Mutating a minibinder against voltage-gated potassium channel subunit beta-2

The target, voltage-gated potassium channel subunit beta-2: MYPESTTGSPARLSLRQTGSPGMIYSTRYGSPKRQLQFYRNLGKSGLRVSCLGLGTWVTFGGQITDEMAEHLMTLAYDNGINLFDTAEVYAAGKAEVVLGNIIKKKGWRRSSLVITTKIFWGGKAETERGLSRKHIIEGLKASLERLQLEYVDVVFANRPDPNTPMEETVRAMTHVINQGMAMYWGTSRWSSMEIMEAYSVARQFNLIPPICEQAEYHMFQREKVEVQLPELFHKIGVGAMTWSPLACGIVSGKYDSGIPPYSRASLKGYQWLKDKILSEEGRRQQAKLKELQAIAERLGCTLPQLAIAWCLRNEGVSSVLLGASNAEQLMENIGAIQVLPKLSSSIVHEIDSILGNKPYSKKDYRS

The starting minibinder: SEEEKRAEDEALLQEFVRYLQSGNVTPETFEKRAQRIAARGVSGDRIQDLQEQNQFFFAENPELLKIFVRILF

All structures and changes in binding described here were predicted by computation, not observed in experiments.

1. The first variant of the binder was E52M/R70V/I71W. In helix 3, E52 lay against target V89 and Y90, hydrogen-bonded to N158 and formed a salt bridge with R189; R70 and I71 in helix 4 made little contact. The variant was predicted to bind more weakly than the starting design. M52 added packing against target W121 but lost the polar bonds, while V70 and W71 reached Y255. Losing the carboxylate near R189 may have outweighed these gains.

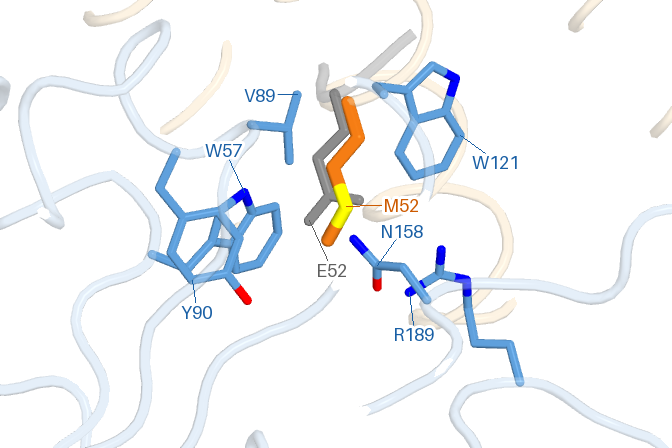
E52M near target V89, Y90, W121, N158 and R189, with the old side chain gray, the new one orange and target residues blue. In every panel, a dashed line is a polar contact in that particular model; the text follows the consensus of the predictions, so the two can differ.

2. D45E/Q51F altered helix 3 of the starting design, where D45 formed a salt bridge with target R189 and Q51 hydrogen-bonded to W57. The pair was expected to hurt binding severely. E45 kept a backbone hydrogen bond to target E216 but lost the salt bridge, and F51 touched W57 and V58 without hydrogen bonding. Either glutamate's extra length or phenylalanine's lack of a polar group could have been responsible.

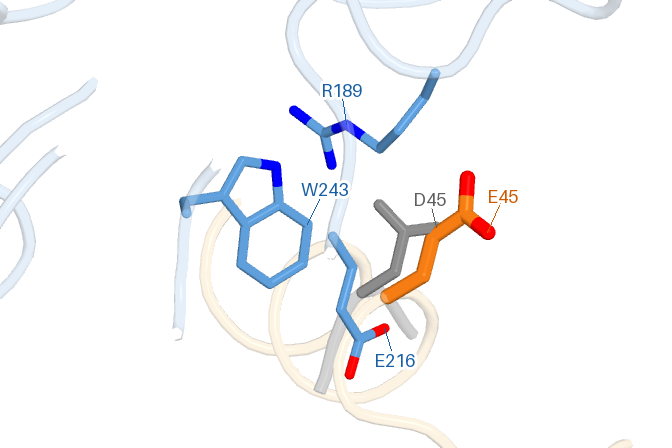
D45E with target R189, E216 and W243.

3. A38D/Q48I/F56E replaced A38, which rested on target W272; Q48, which touched W57 and hydrogen-bonded to Y90; and F56, which covered A92, G123 and K124. The result was a much poorer predicted binder. D38 and E56 paired with target lysines and I48 reached W243, but the binder's G44 and D45 lost their backbone hydrogen bonds to target E216. The new salt bridges apparently could not compensate for a disturbed start to helix 3.

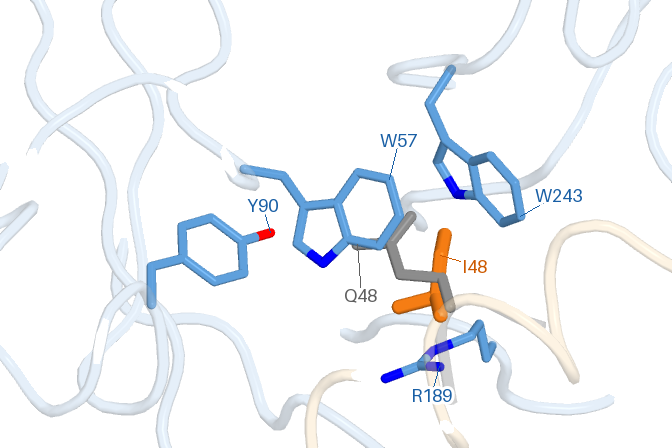
Q48I among target W57, Y90, R189 and W243.

4. In E31M/V69P/L72K, the original E31 had no lasting target contact, V69 leaned on target V58, and L72 grazed C248. These mutations were predicted to be highly damaging. The variant could not be placed reliably on the target, so no new contacts could be read. Proline lacks the amide hydrogen that a helix needs and may have disrupted helix 4, though it was not tested alone.

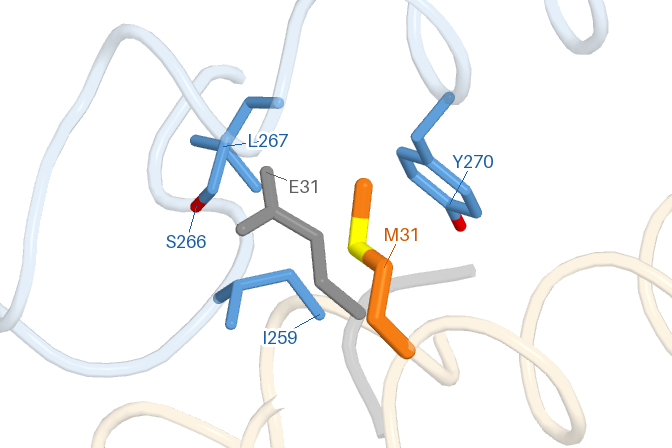
E31M with target I259, S266, L267 and Y270.

5. A38V/D49P changed A38 in helix 2, beside target W272, and D49 in helix 3, which formed a salt bridge with R159 and lay against R189. Predicted binding was far weaker, and again the binding geometry was uncertain. Proline removed an acid from between target arginines and could also have distorted the main contact helix, although a contribution from V38 could not be excluded.

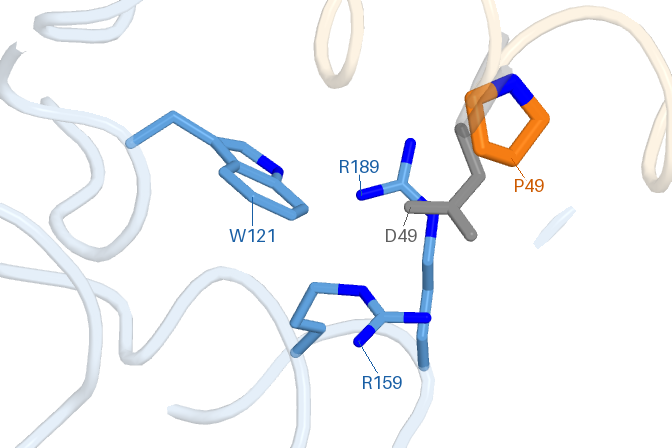
D49P, laid onto the earlier design's pose, with target W121, R159 and R189.

6. E31Q/F56L combined a mutation away from the contact surface with replacement of the ring lying over target A92, G123 and K124. It was predicted to be tolerated, with essentially no change, and the starting design remained the current lead. L56 touched only target K124, which lost its salt bridge with binder E60. This edge of the interface therefore seemed to need neither the ring nor that charge pair.

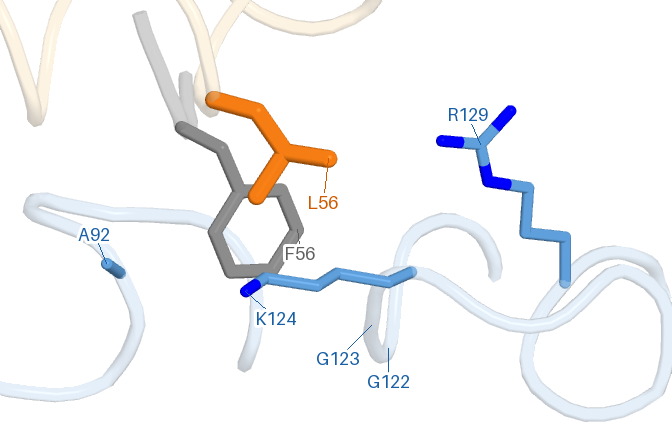
F56L beside target A92, G123 and K124.

7. G41N/Q48E changed a loop glycine that brushed target K276 and the glutamine that hydrogen-bonded to Y90. The combination was expected to hurt binding. N41 gained a hydrogen bond to target K276, and E48 traded the Y90 bond for a salt bridge with R189. The contacts did not explain the decline, although stripping water from a charge beside target W57 might have been costly.

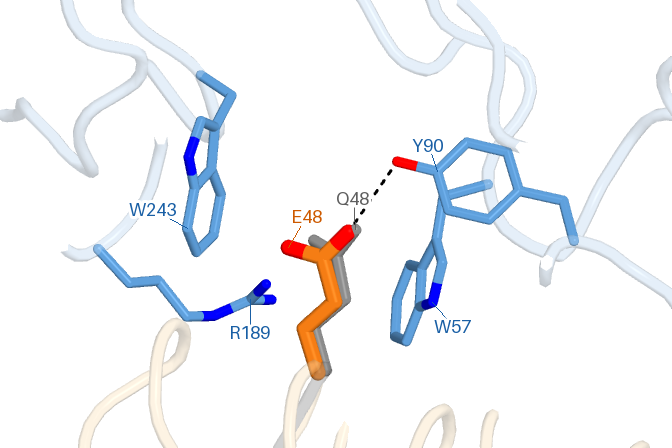
Q48E with target W57, Y90, R189 and W243.

8. Q48M/V69A again replaced the glutamine next to target W57 and Y90, and shortened the valine against V58. This variant was predicted to bind more tightly and became the current lead. M48 gave up the hydrogen bond but nestled against target W57, R189 and W243. A69 touched target V58 and Q63, and binder L65 settled against V58 and G62. A flexible, nonpolar chain plausibly suited the tryptophans, and alanine may have let helix 4 sit closer; the effects were not separated.

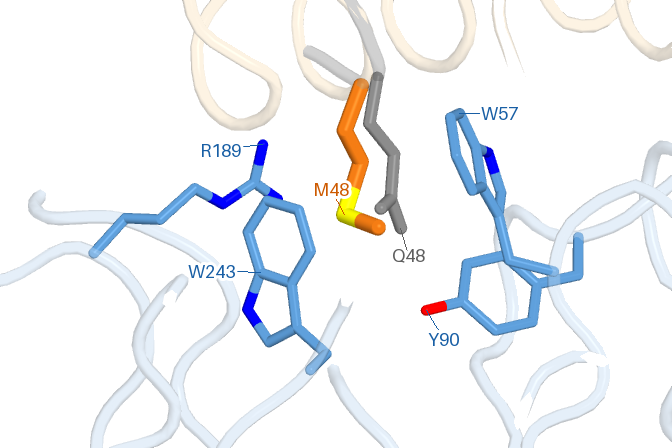
Q48M among target W57, Y90, R189 and W243.

9. D45N/M48Y, made from the new lead, replaced the aspartate paired with target R189 and the methionine against W57, R189 and W243. It was a far poorer predicted binder. Y48 kept that packing and added hydrogen bonds to target Y90 and N158, but neutral N45 could not form the salt bridge. As in variant 2, loss of that bridge accompanied a large decline, suggesting that it mattered, though tyrosine's bulk could also have contributed.

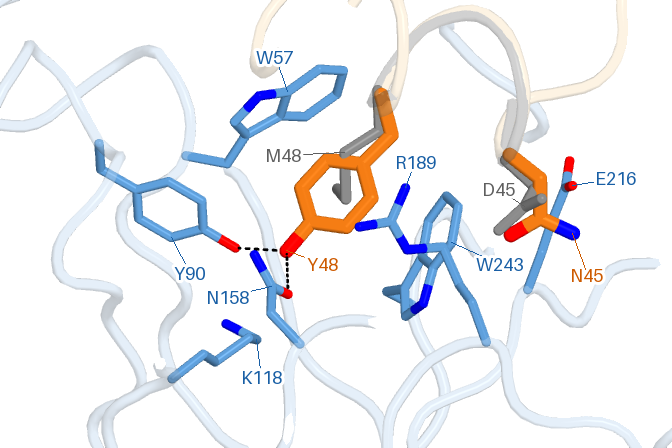
M48Y and D45N with target W57, Y90, N158, R189, E216 and W243.

10. S43E/D49A changed a loop serine at the margin of target E216 and the aspartate that, in the current lead, bridged R159 and R189. The mutations were predicted to be severely damaging. A49 scarcely reached target R189, and E43 made only glancing contact with E216 and Q221. Since alanine favors helices, the lost charge was a likelier cause than helix distortion, perhaps compounded by repulsion between E43 and target E216.

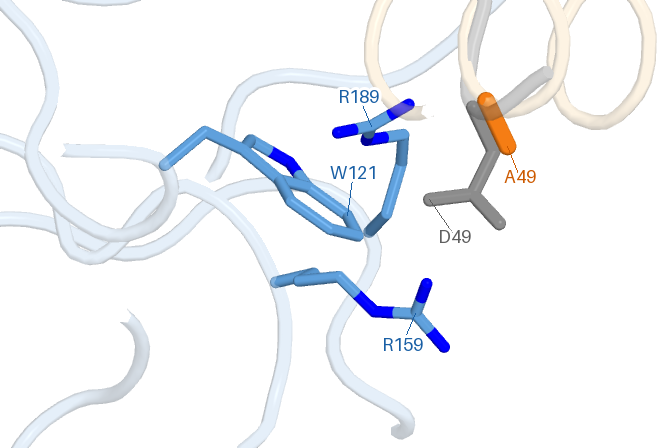
D49A near target W121, R159 and R189.

11. Q35G/Q51Y/L72I involved Q35, which lay on target Y270 and W272; Q51, which hydrogen-bonded to W57 and touched V58; and L72, which only skimmed C248. Together they were expected to help, and all were carried forward with M48 and A69. Y51 rested on target W57 and hydrogen-bonded to the backbone of A91, I72 packed against C248, and G35 made little contact. Tyrosine's hydroxyl offered a bond unavailable to the phenylalanine of variant 2, a plausible but unisolated source of the gain.

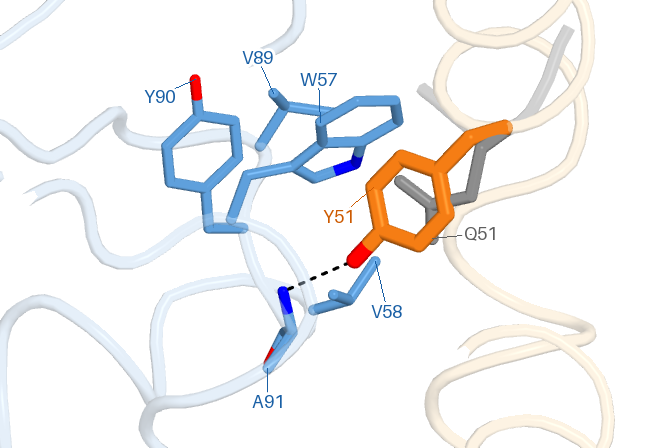
Q51Y with target W57, V58, V89, Y90 and A91.

12. K5M/E31Q/I71A altered peripheral residues of this lead: K5 had no persistent contact, while E31 and I71 grazed target Y270 and K254, respectively. Predicted binding was about the same, and the mutations were not kept. M5 brushed target E281, and Q31 and A71 made no regular contact. These side chains probably contributed little to the interface.

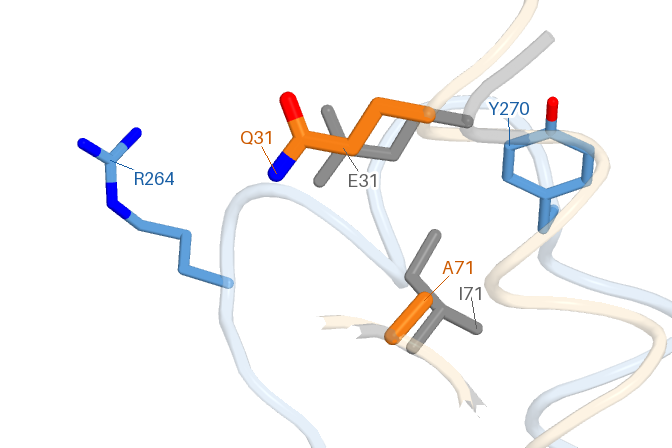
I71A and E31Q with target R264 and Y270.

13. E52S/I72W replaced the isoleucine against target C248 and the glutamate that touched V89, hydrogen-bonded to W121 and N158, and paired with R189. The variant was predicted to bind more weakly than the current lead. S52 retained only contact with target W121, and W72 hardly met C248. Serine probably lacked the reach and charge for this polar network, and tryptophan may have fitted less well than isoleucine.

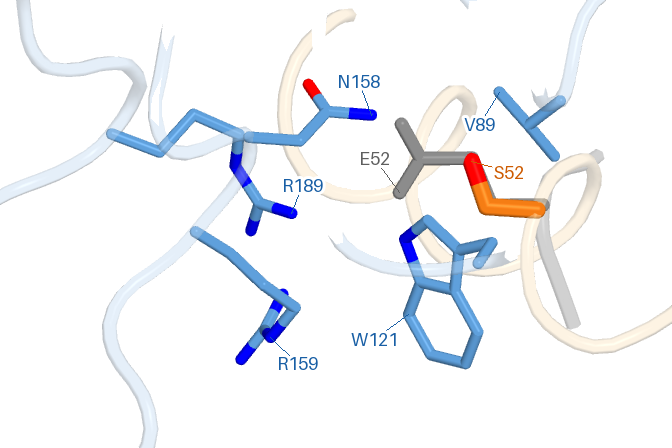
E52S with target V89, W121, N158, R159 and R189.

14. Y51A/L65A trimmed the tyrosine spanning target W57 and A91 and the leucine against V58 and G62. The truncations were expected to hurt. A51 made only faint contact with target W57, A65 no longer engaged the target, and binder A69 lost touch with Q63. Coverage of this target loop thus seemed useful, though neither position could be assigned its share.

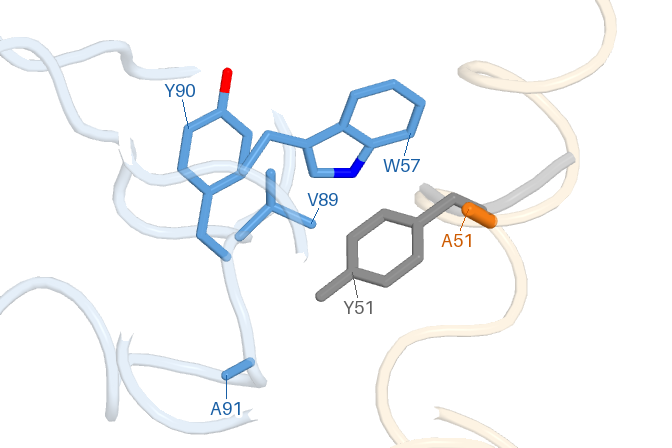
Y51A with target W57, V89, Y90 and A91.

15. G44K/I47V changed the start of helix 3, where the G44 backbone hydrogen-bonded to target E216 and I47 lay just within reach of W57 and C248. The outcome was a poorer predicted binder. K44 pressed against target E216 and C248 without forming a salt bridge, the backbone bonds from positions 44 and 45 disappeared, and V47 lost contact. A side chain at 44 probably kept the helix end from approaching target E216.

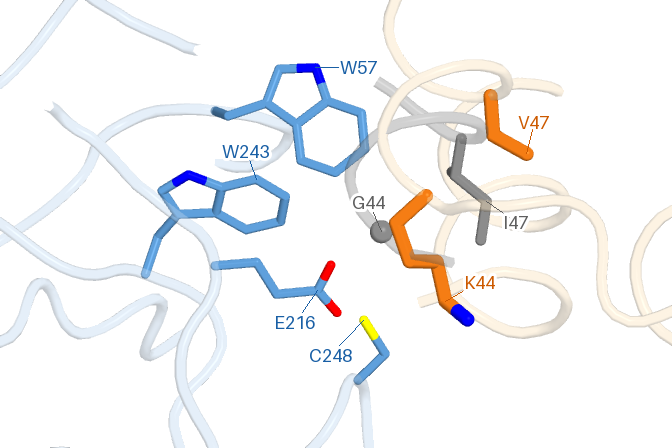
G44K and I47V with target W57, E216, W243 and C248.

16. E52Y/F73W replaced the glutamate bonded to target W121, N158 and R189 and the terminal phenylalanine against W57, V58 and C248. It was predicted to be very damaging. W73 reached target W243, S244 and G249, while Y52 lay on V89, Y90 and W121 without the polar bonds. Every variant that replaced E52 had fared worse, pointing to its carboxylate, although each carried other mutations.

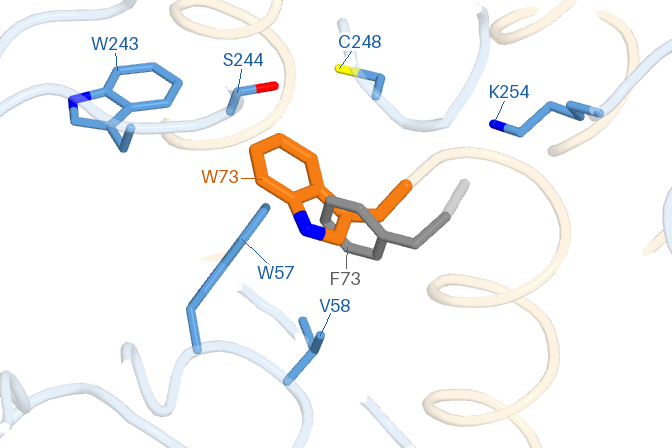
F73W with target W57, V58, W243, S244, C248 and K254.

The best predicted binder overall was variant 11, which carried Q35G/Q48M/Q51Y/V69A/L72I relative to the start and had a confidently modelled interface.

Final sequence: SEEEKRAEDEALLQEFVRYLQSGNVTPETFEKRAGRIAARGVSGDRIMDLYEQNQFFFAENPELLKIFARIIF

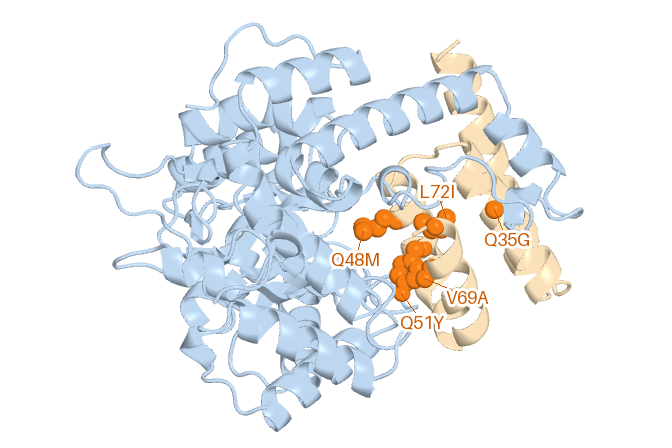
The whole final complex, with the target pale blue, the binder pale orange and side chains that differ from the start as orange spheres.

Although mutations were always tested in groups, the predictions favored a consistent arrangement along binder helix 3. D45, D49 and E52 supplied acids for target R189, with D49 also reaching R159 and E52 bonding to W121 and N158. Glycine at 44 left room for backbone bonds to target E216. Flexible, nonpolar methionine at 48 suited target W57 and W243, and tyrosine at 51 combined a ring for W57 with a hydroxyl for the A91 backbone. At the binder's C-terminal end, nonpolar L65, A69, I72 and F73 covered the target around V58 and C248, whereas positions 5, 31, 56 and 71 allowed some variation. The predictions argued against removing the acids, lengthening D45, crowding position 44, placing proline in the contact helices, or trading the polar network around target R189 for extra packing.